The starting design was a helical minibinder of 94 residues, modelled against a carboxymuconolactone decarboxylase from Bacillota.

Target sequence: MAITDFSKEYHESMFPGYESKFLETDPEFIEFFYNFAFDEVVKQDNLDDHTRMIAIIATLIGCRGIDEFKAIVPAALNFGVTPVEVKEIVYQSVVYLGIGRVFPFLKIYNFICNICIC

Starting binder sequence: PSLDEMAEMAEDQAELLADQAANSDDERFIGILTAQMVHNLNKVADRIEAAGVEELSDEGYEILERVIRTLQRIKPSEGADALLARVRELRARA

The binder met the target mainly through its first two helices. On helix 1, M9, Q13, L16 and Q20 followed the target's C-terminal stretch from C118 back to F111. On helix 2, F29, L33 and M37 covered a largely hydrophobic surface that included target I108, F111, I112 and I115, while I32, A35 and H39 lay against the loop running from target F15 to Y18. Binder Q36 hydrogen-bonded to target N78, and binder D26 and R28 formed salt bridges with target K70 and E68, respectively.

All structures and binding effects described here were computed, and only experiments could confirm them. Each mutant was made from, and compared with, the best design up to that point, called the reference.

## Mutant 1: D26L

Replacing D26, in the loop before binder helix 2, with leucine was expected to reduce affinity sharply. The aspartate had paired with target K70, despite lying near the negative charge of target D67. The mutant could not be placed reliably on the target, which suggested that this charged patch suited a carboxylate better than a hydrocarbon.

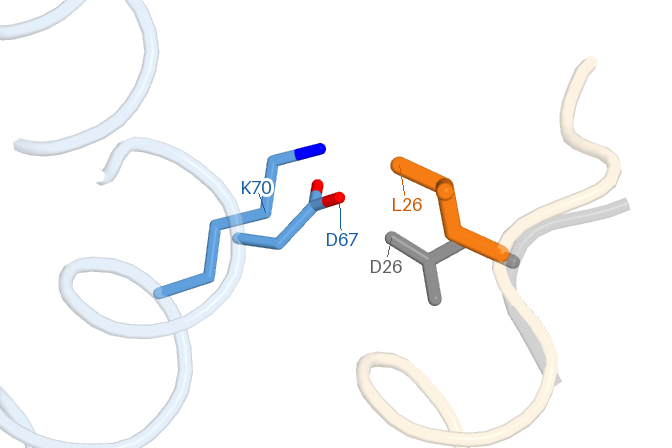
D26L is shown beside target D67 and K70, with the old side chain in gray, the new one in orange and target residues in blue. Throughout, dashed lines are the polar contacts of just the one model drawn; a bond that most other predictions lack is treated as absent in the text.

## Mutant 2: R28W

Predicted affinity was lower with R28W, early in helix 2. The arginine's salt bridge to target E68 gave way to an indole resting against target D67 and A71. Binder F29 also lost touch with target I108, and binder I32 with target P74, so the bulky ring may have unsettled the neighbouring packing.

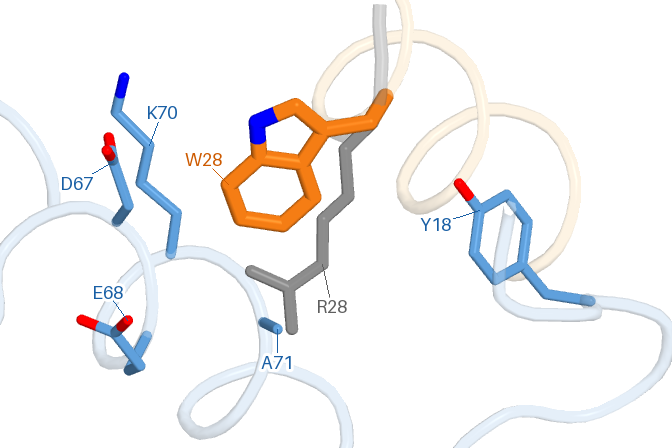
R28W is shown with target D67, E68 and A71.

## Mutant 3: M9W

The helix 1 replacement M9W left the ranking essentially unchanged. Tryptophan lay against target C118 as methionine had, and binder Q13 added a hydrogen bond to the backbone of target N114. Extra hydrophobic bulk seemed to offer little at the target's very end.

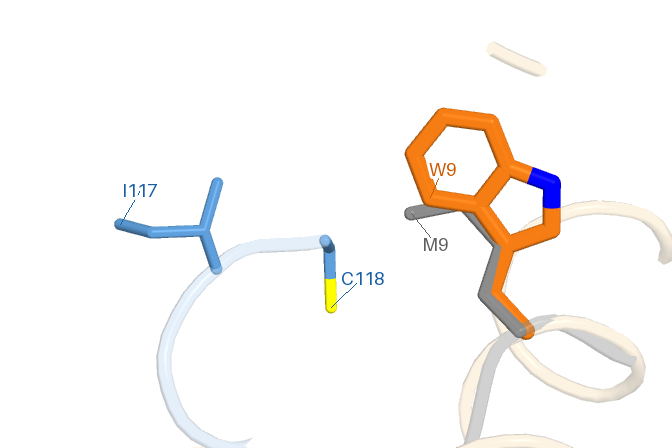
M9W is shown near target I117 and C118.

## Mutant 4: L17A and N40W

Combining L17A in helix 1 with N40W in helix 2 gave a mutant that ranked much lower. L17 had grazed target F111 and I115, whereas alanine grazed only I115. N40 had brushed target C116, and tryptophan found no lasting partner. These small contact changes did not explain so large a drop, and neither replacement could be blamed alone.

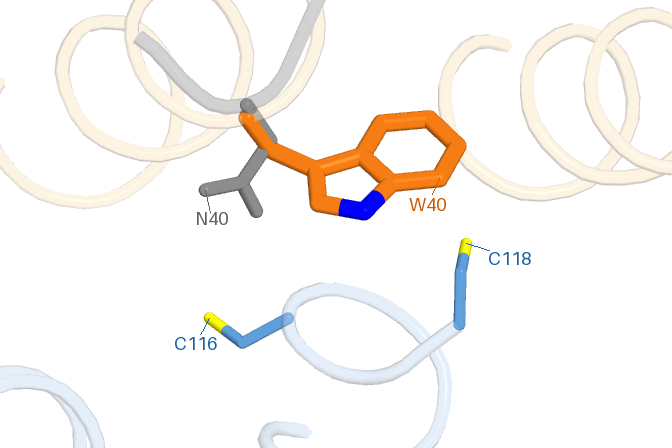
N40W is shown near target C116 and C118.

## Mutant 5: Q13E

With Q13E in helix 1, predicted affinity stayed about level. Glutamate kept the contact with target I115 but, lacking glutamine's amide hydrogens, did not keep the hydrogen bond to the backbone of target I117. That bond alone was apparently dispensable.

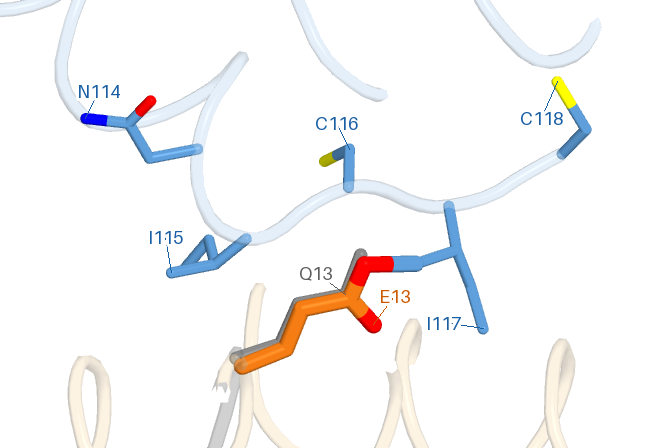
Q13E is shown beside target N114 through C118.

## Mutant 6: F29A and G31E

The helix 2 pair F29A and G31E ranked about even with the reference. Phenylalanine had reached target K70, I108, F111 and I112, but alanine reached only K70. Where glycine had skimmed target Y18, glutamate settled against it and formed a salt bridge with target K21. Binder Q13 also bonded to the backbone of target N114, while binder I32 slipped off target P74. Gains and losses may have cancelled, or the phenyl ring may have contributed less than its contacts implied.

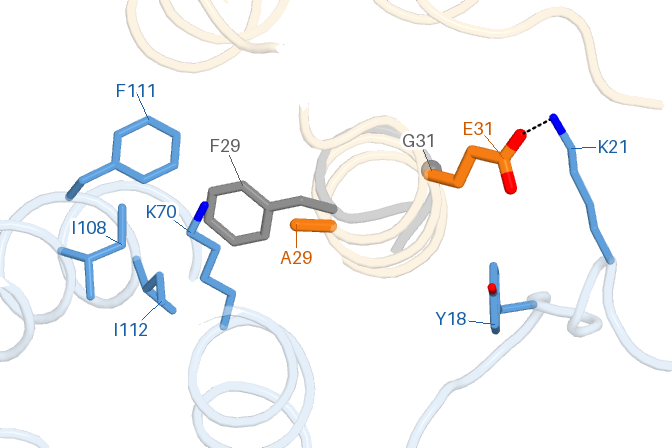
F29A and G31E are shown with target Y18, K21, K70, I108, F111 and I112.

## Mutant 7: Q13L and L17T

Together, Q13L and L17T in helix 1 were expected to reduce affinity. Leucine gave up Q13's backbone hydrogen bond and only skimmed target N114, I115 and I117, while threonine lost L17's light contacts with target F111 and I115. Binder L16, F29 and I32 also let go of target I115, I108 and P74, respectively. The interface appeared to loosen broadly, though the two replacements could not be separated.

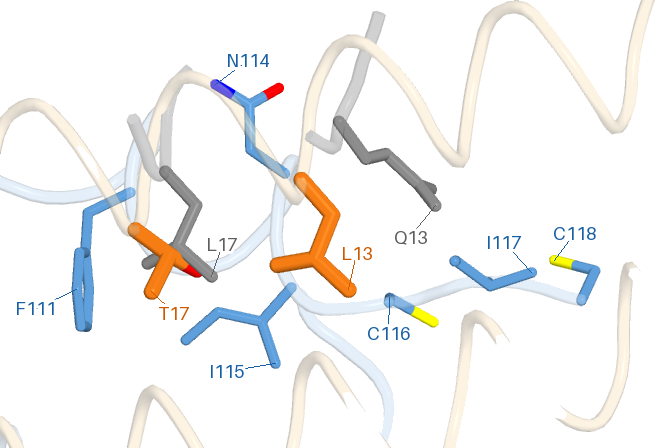
Q13L and L17T are shown with target F111 and N114 through C118.

## Mutant 8: D26Y

Tyrosine at loop position 26 made predicted affinity far lower. It removed the charge that had paired with target K70, and no dependable binding mode emerged. With both leucine and tyrosine faring so poorly, the aspartate probably mattered for its salt bridge, for the shape of the loop, or for both.

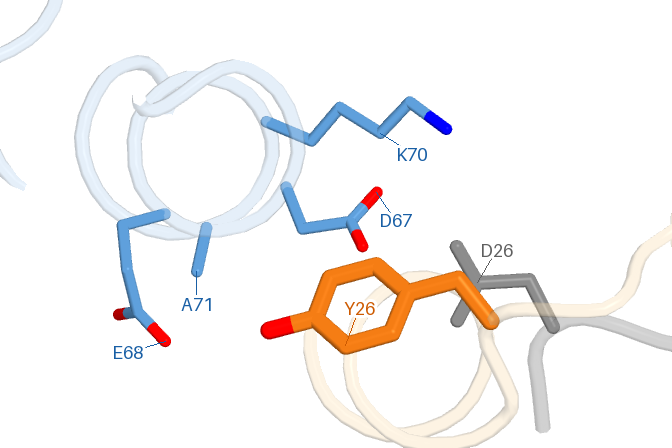
D26Y is shown with target D67, E68, K70 and A71.

## Mutant 9: N40S

N40S, on helix 2, had no appreciable effect on predicted affinity. The asparagine's faint contact with target C116 disappeared with the shorter serine, suggesting that it had contributed little in this reference.

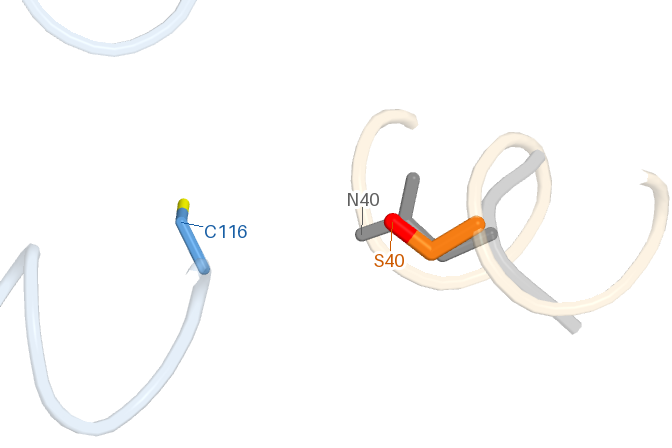
N40S is shown near target C116.

## Mutant 10: L16F

The mutant carrying L16F in helix 1 ranked alongside the reference. Phenylalanine kept leucine's contacts with target N114 and I115 and extended to target F111, while binder L17 closed in on I115. The site accepted a ring, but the added contacts brought no evident benefit.

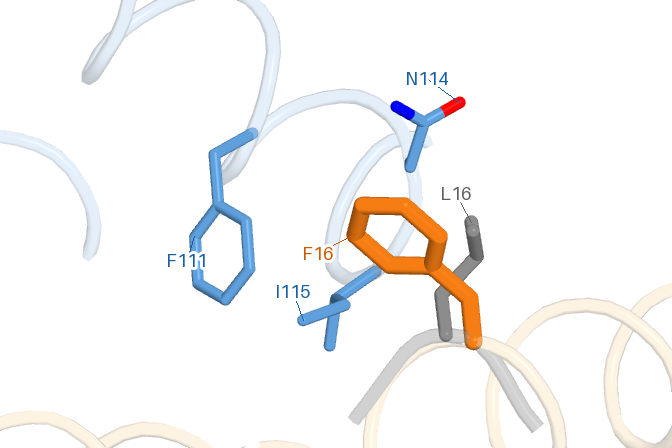
L16F is shown with target F111, N114 and I115.

## Mutant 11: F29L

F29L, on helix 2, was expected to enhance affinity. Leucine stayed against target K70 and I112 while giving up I108 and F111. Meanwhile binder Q13 gained a hydrogen bond to the backbone of target N114, and binder Q36 came to rest on target C116. A smaller side chain that was still hydrophobic may have let the helices seat more comfortably. This mutant became the reference.

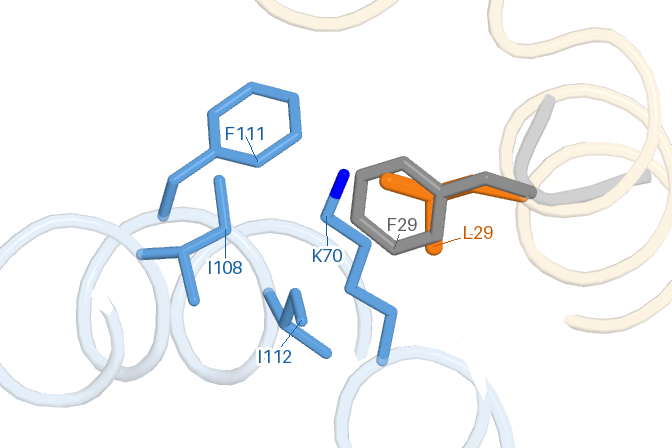
F29L is shown with target K70, I108, F111 and I112.

## Mutant 12: L16I and I32W

Predicted affinity fell steeply when L16I in helix 1 was paired with I32W in helix 2. L16 had leaned on target I115, and I32 had nestled among target F15, Y18, A71 and P74. The mutant had no trustworthy modelled placement. Crowding of that niche by tryptophan was a plausible cause, although a contribution from L16I could not be excluded.

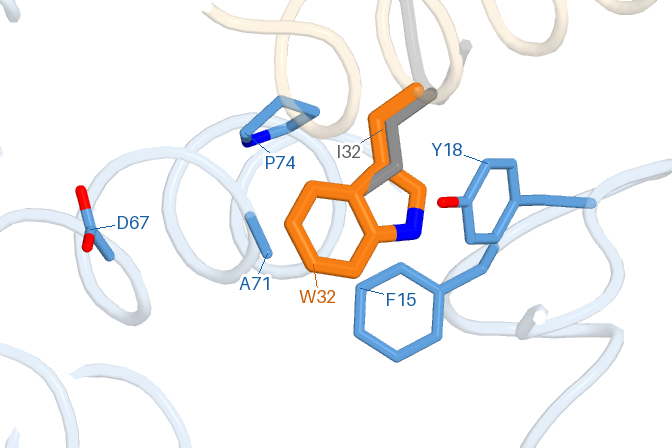
I32W is shown with target F15, Y18, D67, A71 and P74.

## Mutant 13: L29K

L29K ranked far lower than the reference. Leucine had sat against target K70 and I112, and with lysine the position of the binder became uncertain. A positive charge was probably ill suited to a site between another lysine and a hydrophobic side chain.

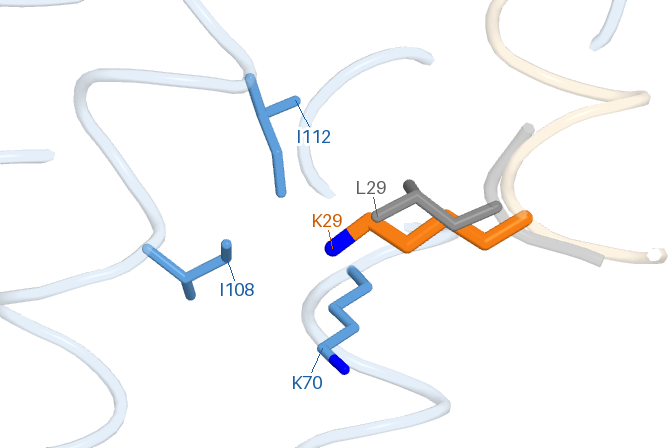
L29K is overlaid on the reference's pose, with target K70, I108 and I112.

## Mutant 14: Q36R and K75Y

Q36R in helix 2, made with the loop replacement K75Y, lowered predicted affinity. Arginine preserved glutamine's hydrogen bond to target N78 and its contact with target C116, adding a bond to the C116 backbone. Tyrosine removed a positive charge near target K21 but only brushed that residue and target Y18.

These changes looked favorable, but the surroundings shifted. Binder L17 gained target I115, binder L33 traded target F111 for P74, binder L29 lost target I112, and binder Q13 lost its bond to target N114. The rearrangement may have outweighed the local gains.

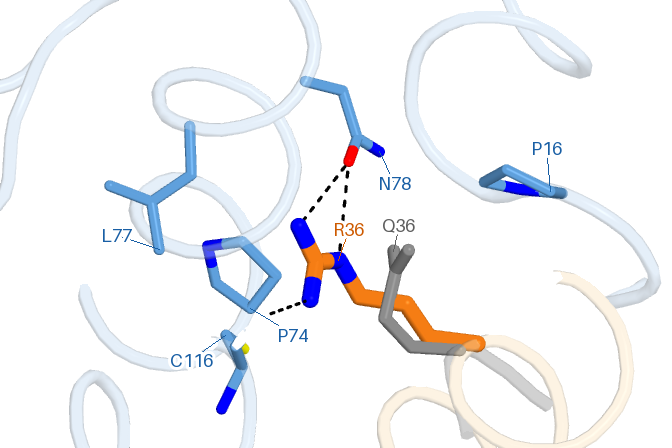
Q36R is shown with target P74, N78 and C116.

## Mutant 15: Q13N

Shortening Q13 to asparagine left predicted affinity much the same. The side chain still touched target I115 and bonded to the backbone of target N114, but no longer to that of I117. Binder L16 lost target I115, while binder E27 gained a salt bridge with target K21 that may have compensated.

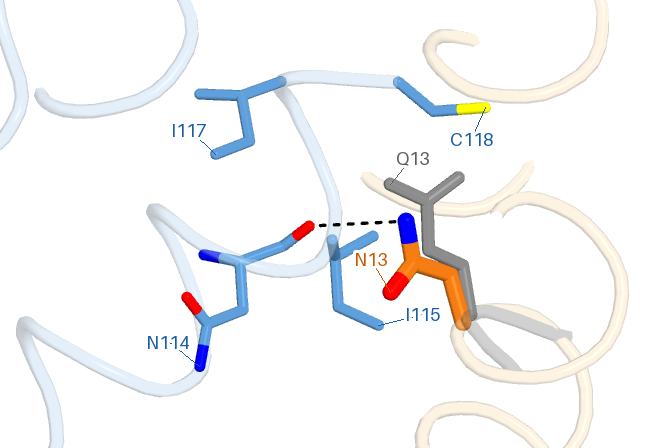
Q13N is shown with target N114, I115, I117 and C118.

## Mutant 16: R28Q and R73E

With R28Q in helix 2 and R73E in helix 3, predicted affinity was higher. Glutamine gave up the salt bridge to target E68 and only grazed target Y18, D67 and A71. Position 73 had no persistent target contact before or after, and binder Q13 gained a hydrogen bond to the backbone of target I115. The more negative net charge or a subtle reseating might have helped, but the contacts did not single out either replacement. Both were carried into the new reference.

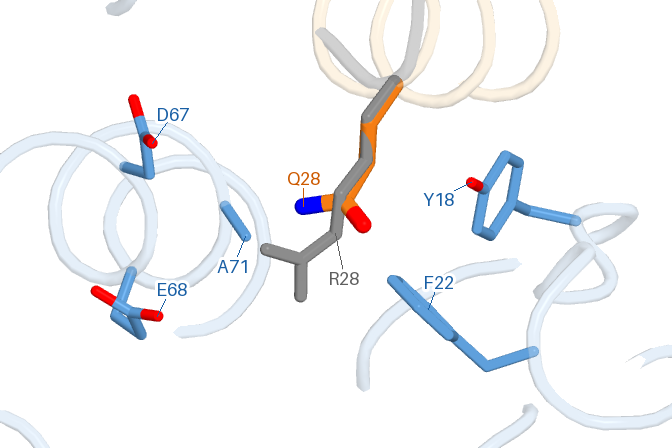
R28Q is shown with target Y18, D67, E68 and A71.

## Mutant 17: M37Y and N40K

The helix 2 replacements M37Y and N40K were together expected to reduce affinity greatly. Methionine had lain firmly against target I115, which tyrosine hardly reached. In this reference N40 bonded to the backbone of target C116 and touched target C118; lysine kept the bond but leaned on C116 instead. Binder Q13 and L16 both came away from I115, with Q13 moving onto C118. Although binder L17 moved in on I115, the disrupted packing around that residue was a likely cause of the drop.

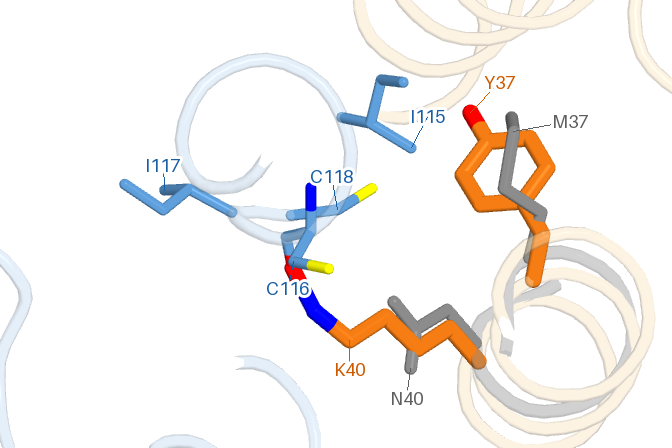
M37Y and N40K are shown with target I115 through C118.

## Mutant 18: Q13N

Made again in the newer reference, Q13N ranked lower. Glutamine had bonded to the backbone at target N114, I115 and I117. Asparagine still touched I115 but missed its backbone, while binder L16 lost target I115 and binder N40 lost target C118. Since the same replacement had been neutral earlier, glutamine's reach seemed to matter once the hydrogen-bond network was more developed.

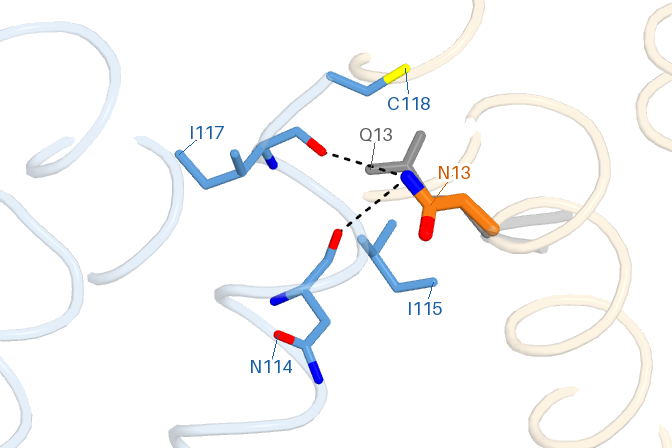
Q13N is shown beside target N114, I115, I117 and C118.

## Mutant 19: Q20Y

Q20Y, on helix 1, ranked higher and was retained. Both glutamine and tyrosine lay against target F111, so the gain involved no new partner. An aromatic ring probably covered the phenylalanine better than a polar amide had.

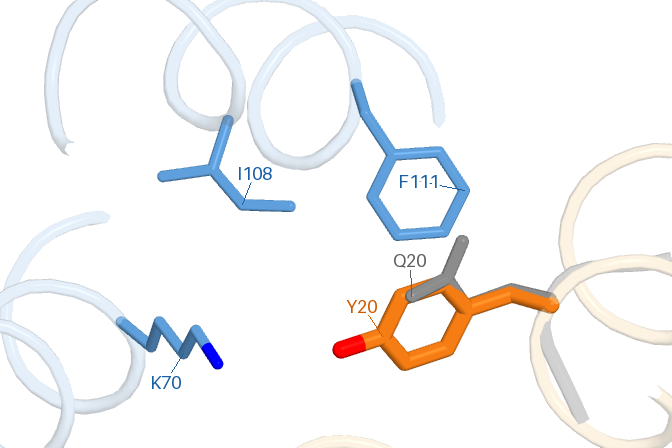
Q20Y is shown with target K70, I108 and F111.

## The final design and the target's preferences

The best design overall carried Q20Y, R28Q, F29L and R73E, and its predicted affinity was far higher than that of the starting design. Its interface was modelled with confidence.

Final binder sequence: PSLDEMAEMAEDQAELLADYAANSDDEQLIGILTAQMVHNLNKVADRIEAAGVEELSDEGYEILERVIRTLQEIKPSEGADALLARVRELRARA

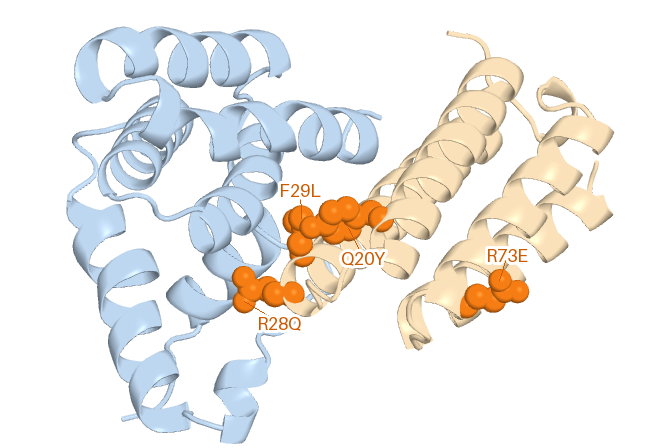
The final complex is shown with the target in pale blue, the binder in pale orange and the side chains that differ from the start as orange spheres.

The predictions favored well-fitted hydrophobic cover for target F111, I112 and I115. On the binder, that meant tyrosine over glutamine at position 20 and leucine over phenylalanine or lysine at 29, with L16, L33 and M37 lying against I115. Binder I32 occupied the niche formed by target F15, Y18, A71 and P74, and binder A35 and H39 followed the adjoining target loop.

Around this packing, the predictions favored aspartate at binder position 26, facing target K70, and glutamine at 13, long enough to engage the target's C-terminal backbone. Binder E27, Q36 and N40 supplied further polar links to target K21, N78 and the C116 backbone. The salt bridge to target E68 could be given up, at least when R28Q came with R73E.

The clearest things to avoid were leucine or tyrosine at binder position 26, tryptophan at 28 and lysine at 29. Larger side chains at 32, 36, 37 and 40 were suspect too, although they were tested only in pairs of replacements. Bigger rings at 9 and 16 brought no predicted gain, so fit appeared to count for more than added bulk.